# Swaps in a minibinder against a YlxP-like protein

The target was a YlxP-like protein from Planctomycetota, possibly a single domain of it. Its site consisted mainly of β-strands and adjoining loops, and the 89-residue binder met it with helices 2 and 3.

Target sequence: MATTLGLLHLEFRIAGASSLKDKRRSVKSFKDRLAARRNVSVAEVEAQDDHRRAVVAVAMVGSDRRYVEGALQQIVNEAVAYRDMVLVEHELEWL

Starting binder: ENLEEALERYRRQAEEVLGVELGGEGEEEEEEEEDEEGDSPEMKANKRFMRKAFRFLRRLARRAKTEDGQNFLKSVARQLFAQLDLIAQ

Modelled complex:
């Protein structure tokens, strides 16, 4: 049983946001859904001053790399399906 | 409690649980194999992982500019410590 950390970066475009307030609401809603339903750490980590972009980091620590990878892939799928923001890029890295 | 204080607290707690040094502030040292007599292969791997994880977190903490980023790193450190409870059993 070996500990692993998966770090997922999600980059979104928020075409419908006309202000930072609109963006923050959409990003917060996404973050809150993940934090409520999954054992992950979530934060917006870049582009905080740009209402049209958001970069969200998601981290999961676990003892089974396949499980962690599968959980993070499900989060990618949720990000793809999220209507308020468009996922334009994602990257998963391992420690 | 700020990010650096939180990271030090979790690091010390992890060192206590594992009985190892997870690294201090300063230069990065080459990894030393300080495995104790009786450590299983899994325990050795977990100790090496934790050393790398806390060095990684310390490196990011020096660059974290926003409260969200700082809280994220604290949350990751909390997850690492929670995983230690499973390892210690």
């Amino acid at each position: 049983m070996a500990t692993t950390l998966g770090l997922l970066h999600l980059e979104f475009r928020i075409a419908g946001a006309s202000s930072l307030k609109d963006k923050r609401r959409s990003v917060k809603s996404f973050k809150d859904r993940l934090a409520a339903r999954r054992n992950v750490s979530v934060a917006e980590v870049e582009a905080q001053d740009d209402h049209r972009r958001a970069v969200v980091a998601v981290a999961m620590v676990g003892s089974d790399r396949r499980y962690v990878e599968g959980a993070l892939q499900q989060i990618v799928n949720e990000a793809v399906a999220y209507r308020d923001m468009v996922l334009v890029e994602h990257e998963l890295e391992w420690l | 409690e700020n990010l650096e204080e939180a990271l030090e607290r979790y690091r010390r707690q992890a060192e206590e649980v594992l009985g190892v040094e997870l690294g201090g502030e300063g230069e990065e040292e080459e990894e030393e194999e300080e495995d104790e007599e009786g450590d299983s292969p899994e325990m050795k791997a977990n100790k090496r992982f934790m050393r790398k994880a806390f060095r990684f977190l310390r490196r990011l903490a020096r660059r974290a500019k926003t409260e969200d980023g700082q809280n994220f790193l604290k949350s990751v450190a909390r997850q690492l410590f929670a995983q230690l409870d499973l390892i210690a059993q």

All structures and binding outcomes here were computed, and none was measured. A script chose the swaps, all in the binder, and made each mutant from the best design so far.

## N46W

Binder N46, in helix 2, hydrogen-bonded to target T3, including its backbone. The predicted verdict was an equivalent binder, and the swap was not kept. The pose shifted and tryptophan met target M1, so new contacts may have offset the lost bonds.

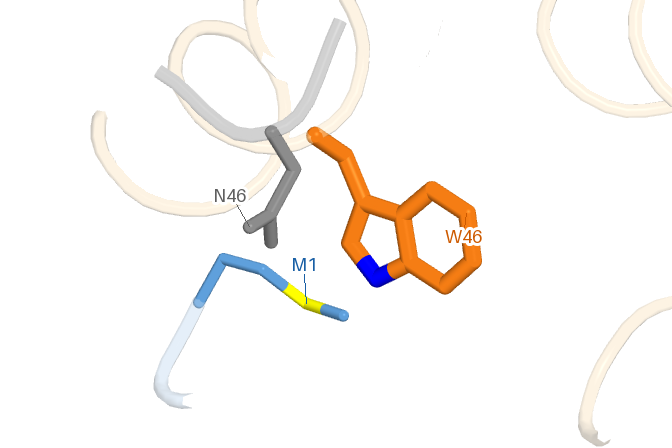
N46W near target M1, with the old binder laid onto the new pose (old side chain gray, new one orange, target residues blue). Each close-up shows one of several predicted models, with close polar atoms joined by dashes; the text counts only contacts that most of the models share.

## F49I+L80V

F49 in helix 2 lay against target T3, T4, L5 and L95, and L80 in helix 3 against target V61. This mutant was a weaker predicted hit than the best design so far. It had no reliable pose, perhaps because one or both smaller side chains fitted poorly.

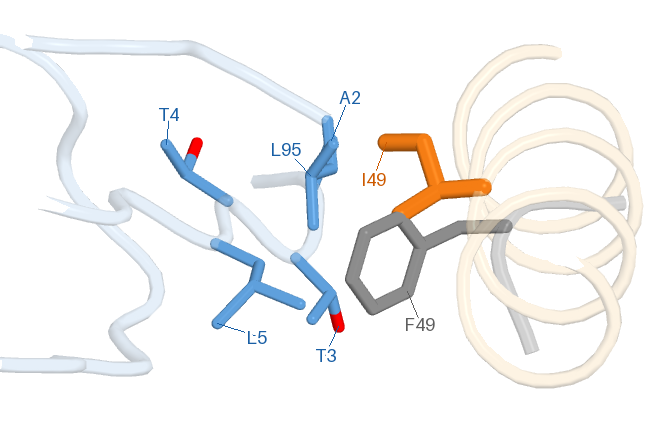
F49I with target A2, T3, T4, L5 and L95.

## E42A+I87L

E42 in helix 2 touched target M1, while I87 in helix 3 grazed target T3. As modeled, the pair appeared to leave binding about the same and was not kept. Alanine lost the contact, which therefore seemed dispensable, and leucine still only grazed T3.

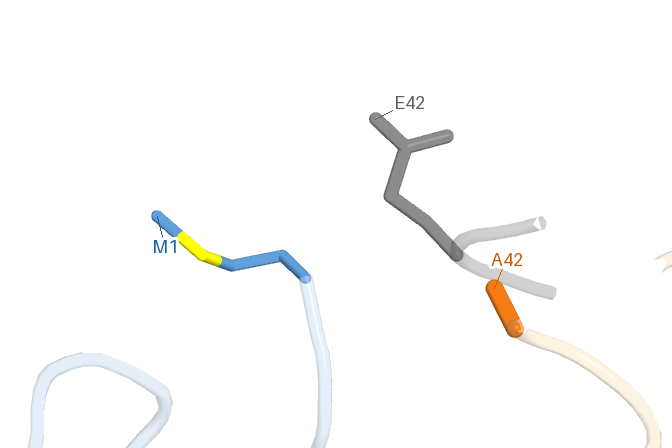
E42A beside target M1.

## F56D+I87V

F56 in helix 2 rested on target L95, and I87 skimmed target T3. The computed verdict was an impaired binder. No dependable pose emerged; placing a charge beside leucine was a plausible cause, though not tested alone.

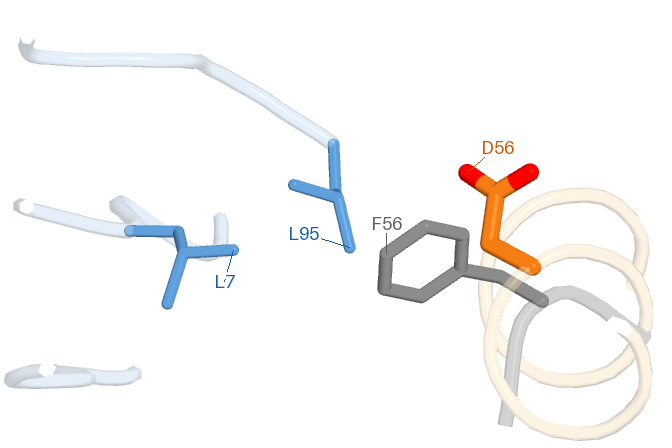
F56D with target L7 and L95.

## V76R

V76 in helix 3 lightly touched target L5, S41 and A59. The mutant was predicted to be a weaker hit than the best design so far. It could not be placed confidently, suggesting that long, charged arginine did not suit this largely nonpolar spot.

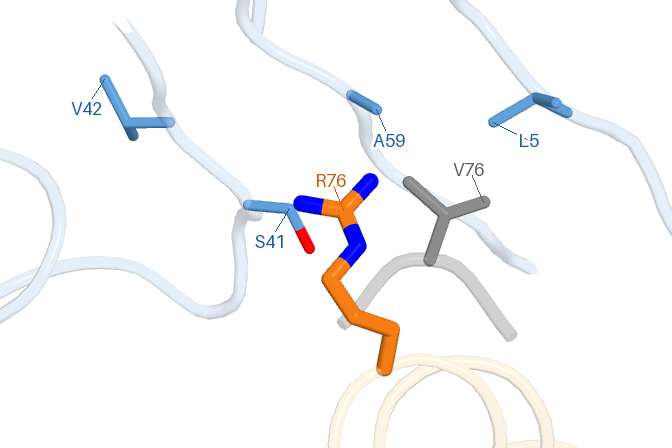
V76R laid onto the earlier pose, with target L5, S41, V42 and A59.

## N46T+F72R

N46 hydrogen-bonded to target T3, and F72 in helix 3 covered target S41, V42, A43, A57 and A59. In the model, these swaps appeared to impair binding. The pose was uncertain, and trading a flat ring for a charge over those small residues was a likely contributor.

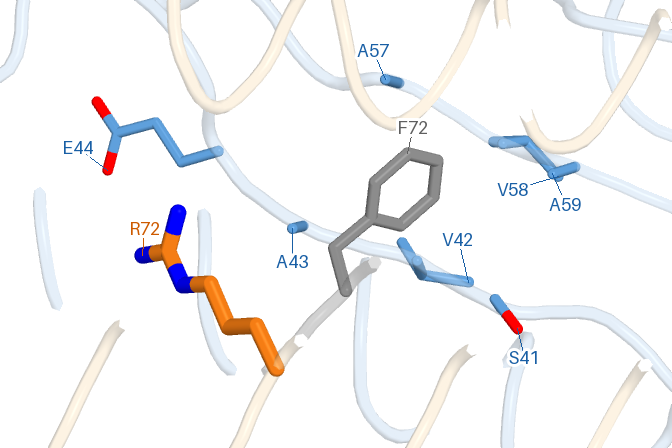
F72R laid onto the earlier pose, with target S41 to E44 and A57 to A59.

## Q79W

Q79 in helix 3 hydrogen-bonded to target S41 and the backbone of target A59 and V61. The predicted verdict was an impaired binder. There was no reliable pose, probably because tryptophan cannot both donate and accept hydrogen bonds as glutamine's amide does.

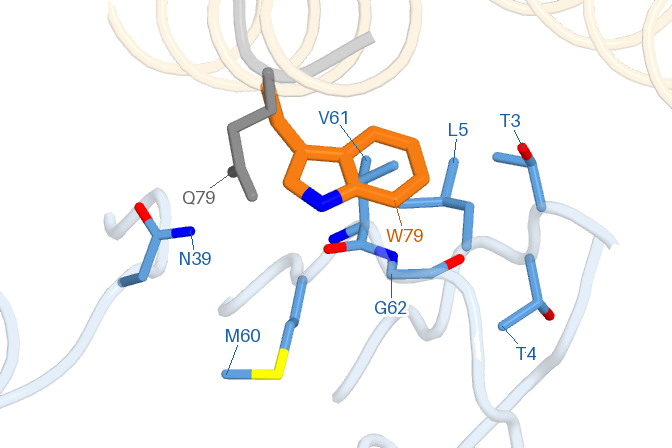
Q79W laid onto the earlier pose, with target residues including N39, M60 and V61.

## F49W

F49 contacted target T3, T4, L5 and L95. This mutant was a stronger predicted hit and became the best design so far. Tryptophan hydrogen-bonded to the target's T3 backbone, and binder L80 reached target L5. These gains may have outweighed contacts lost by binder E42, N46 and Q79.

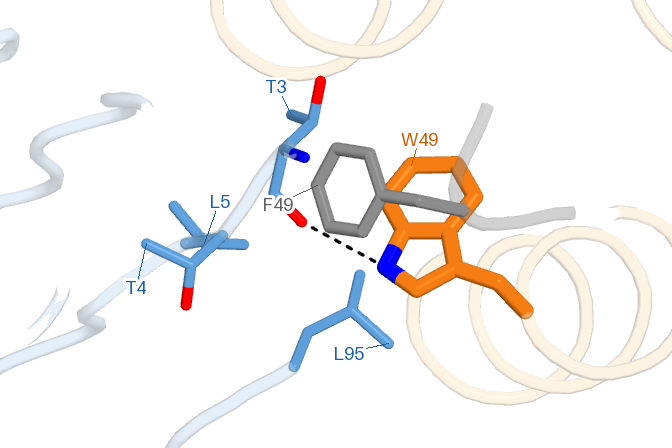
F49W with target T3, T4, L5 and L95.

## F56Y

F56 now sat against target L5, L7 and L95. As modeled, tyrosine appeared to impair binding severely. No trustworthy pose remained, possibly because burying a hydroxyl among leucines is costly.

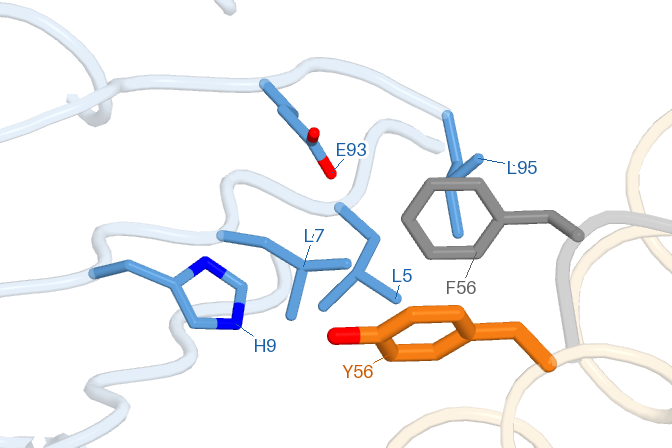
F56Y with target L5, L7, H9, E93 and L95.

## R59K+F72S

R59 in helix 2 formed a salt bridge with target E93, while F72 covered its strand patch and target L7. The computed verdict was a greatly impaired binder. The pose was unresolved. Since lysine retained the charge, losing the ring seemed the likelier cause.

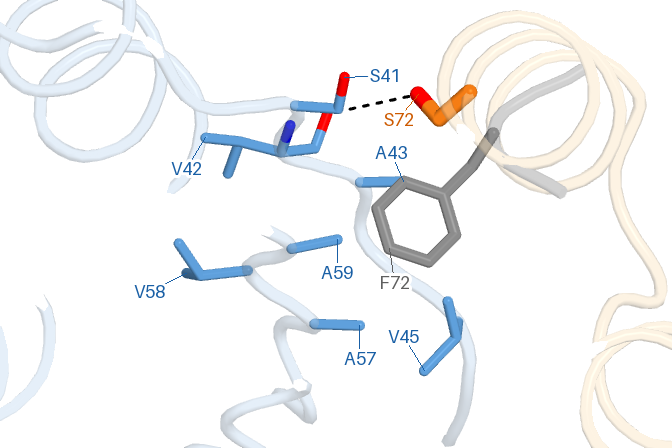
F72S with target residues including S41, V42, A43, A57 and A59.

## E42L+R59V

E42 only brushed target M1, and R59 paired with target E93. The mutant was a far weaker predicted hit than the best design so far. It lacked a dependable pose; losing the salt bridge may have mattered, though neither swap was isolated.

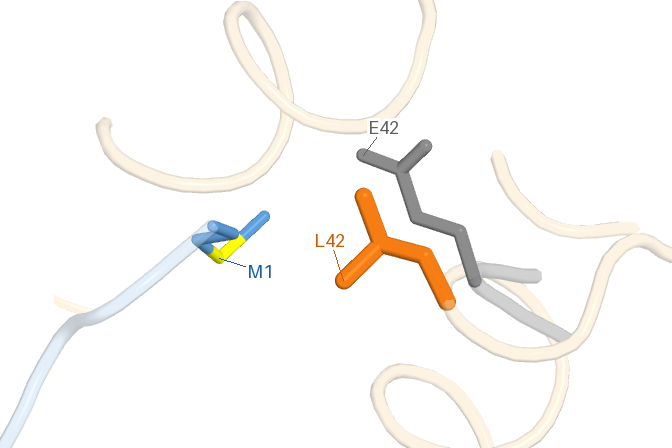
E42L laid onto the earlier pose, beside target M1.

## L80I

L80 nestled against target L5, V61 and L95. In the model, isoleucine appeared to weaken binding sharply. The binder had no convincing placement, and because both residues are equally large and nonpolar, the position of the branch probably mattered.

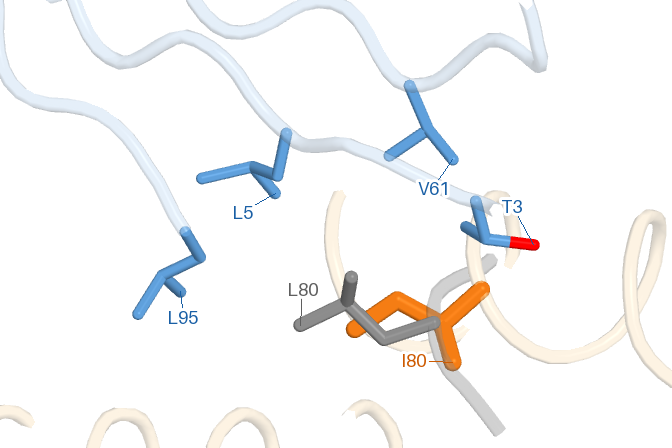
L80I with target T3, L5, V61 and L95.

## F56K+R59H

F56 contacted target L5, L7 and L95, and R59 bridged to target E93. The predicted verdict was a much poorer binder. No reliable pose formed, which could reflect a charge among leucines, a lost salt bridge, or both.

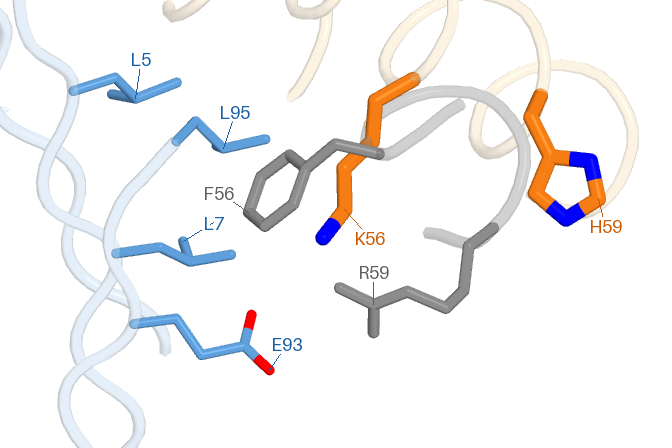
F56K+R59H with target L5, L7, E93 and L95.

## V76I+F81I

V76 leaned on target L5, whereas F81, also in helix 3, had no consistent target contact. This mutant was a stronger predicted hit, and both swaps were carried forward with F49W. I76 met target A59, and its backbone hydrogen-bonded to target S41. Binder W49 gained target T4 and L5, while I81 made no steady contact. A snugger fit at 76 was plausible, but F81I may also have contributed.

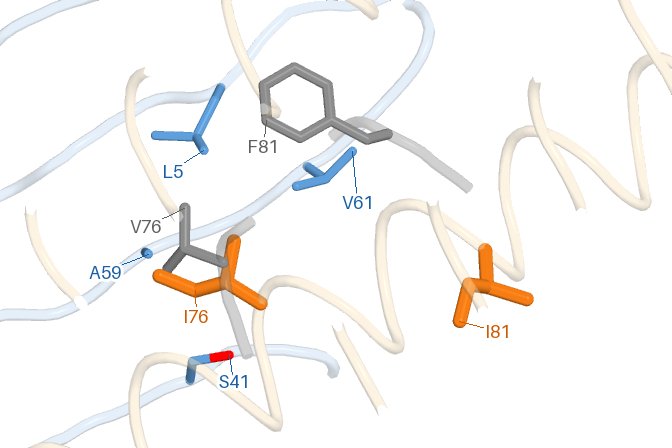
V76I+F81I with target L5, S41, A59 and V61.

## K52I+Q79I

K52 in helix 2 lay against target L95, and Q79 hydrogen-bonded to target S41, A59 and V61. As modeled, the pair appeared to impair binding greatly. The pose was uncertain. Isoleucine cannot supply glutamine's hydrogen bonds, which probably explained at least part of the loss.

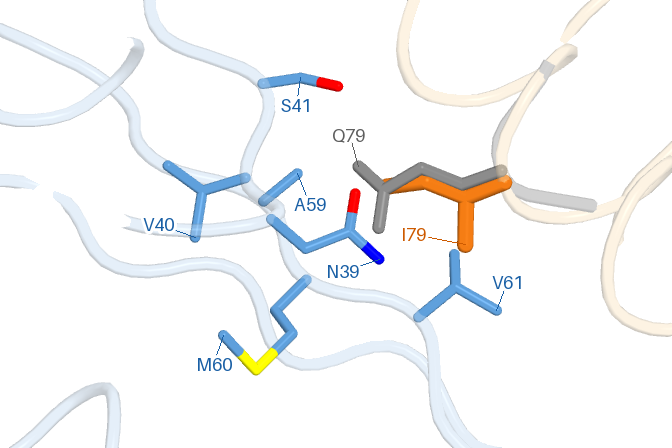
Q79I laid onto the earlier pose, with target N39 to S41 and A59 to V61.

## W49F+R58K

W49 touched target T3, T4, L5 and L95, hydrogen-bonding to the backbone of T3 and L95. R58 in helix 2 had no lasting target contact. The computed verdict was an improved binder, and both swaps were kept. The restored phenylalanine covered the same residues, binder N46 regained hydrogen bonds to target T3, and K58 made no steady contact. The N46 bonds may have helped, but the contacts did not settle why F49W had helped earlier or what R58K added.

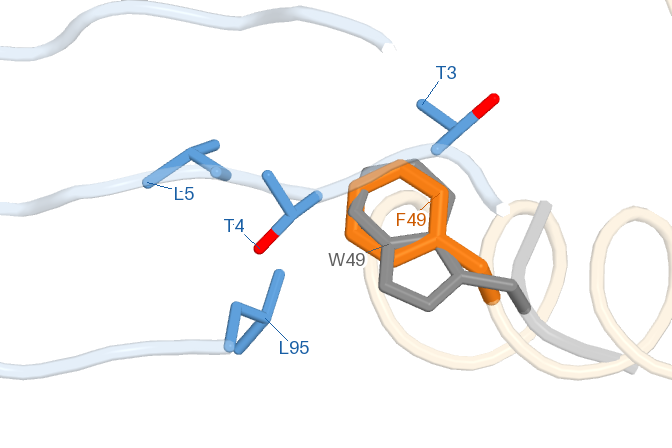
W49F with target T3, T4, L5 and L95.

## I87Q

I87 made only glancing contact with target T3. The mutant was a predicted hit comparable to the best design so far and was not kept. Glutamine hydrogen-bonded to T3, perhaps gaining little at an edge where water competes.

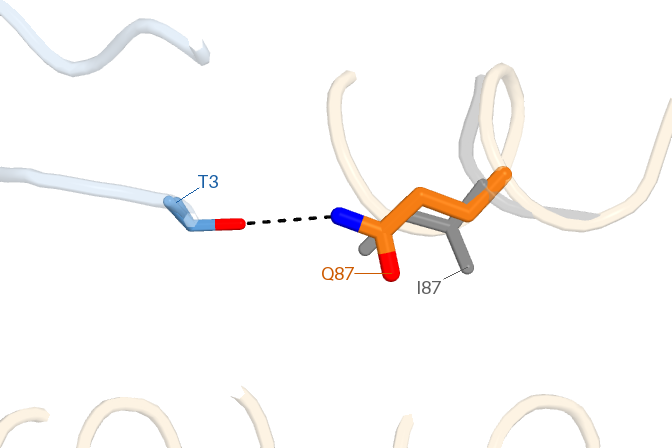
I87Q beside target T3.

## M50Y+Q70E

M50 in helix 2 rested on target T3, and Q70 in helix 3 had no regular target contact. In the model, binding appeared essentially unaffected, and neither swap was kept. Tyrosine added a hydrogen bond to T3 without evident benefit, while E70 remained off the interface.

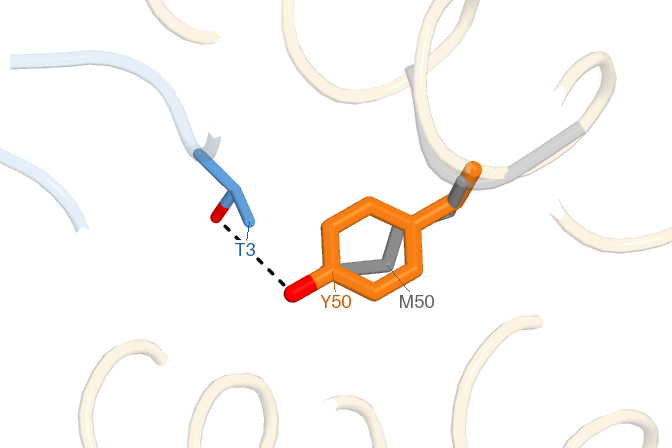
M50Y beside target T3.

## R58K+V76I+F81I: the final design

The best design overall came from the W49F+R58K mutant and differed from the start by R58K+V76I+F81I. It was predicted to bind far better than the start, with a confidently modeled interface.

Final binder: ENLEEALERYRRQAEEVLGVELGGEGEEEEEEEEDEEGDSPEMKANKRFMRKAFRFLKRLARRAKTEDGQNFLKSIARQLIAQLDLIAQ

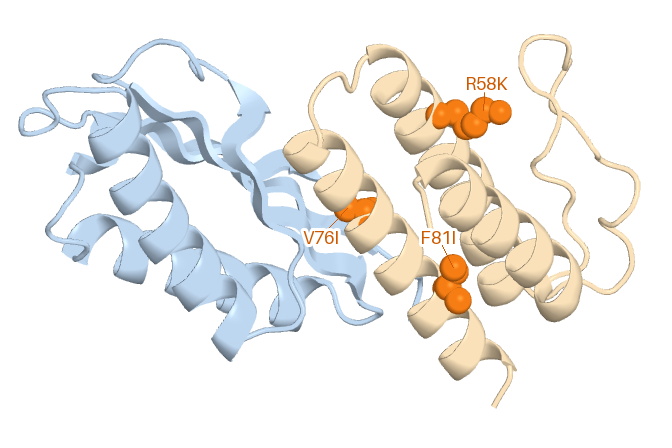
The final complex, with the target pale blue, the binder pale orange and side chains that differ from the start as orange spheres.

On binder helix 3, the predictions favored phenylalanine at 72 over the target's small strand residues, and glutamine at 79 to bond with target S41 and the nearby backbone. They also favored leucine at 80 and a nonpolar side chain at 76, with isoleucine doing best there alongside F81I. Binder D68, which formed a salt bridge with target K31, was never varied, nor were the contacting residues S75 and Q83.

On helix 2, they favored phenylalanine at 56 beside target L95 and an aromatic ring at 49 against the target's first strand. Keeping arginine at 59 looked prudent, although it was only changed in pairs.

The predictions argued against arginine at 76, tryptophan at 79, tyrosine at 56 and isoleucine at 80. Paired swaps also cautioned against charges at 56, polar residues at 72 and isoleucine at 79. Extra hydrogen bonds to target T3 from binder positions 50 or 87 brought no clear predicted gain.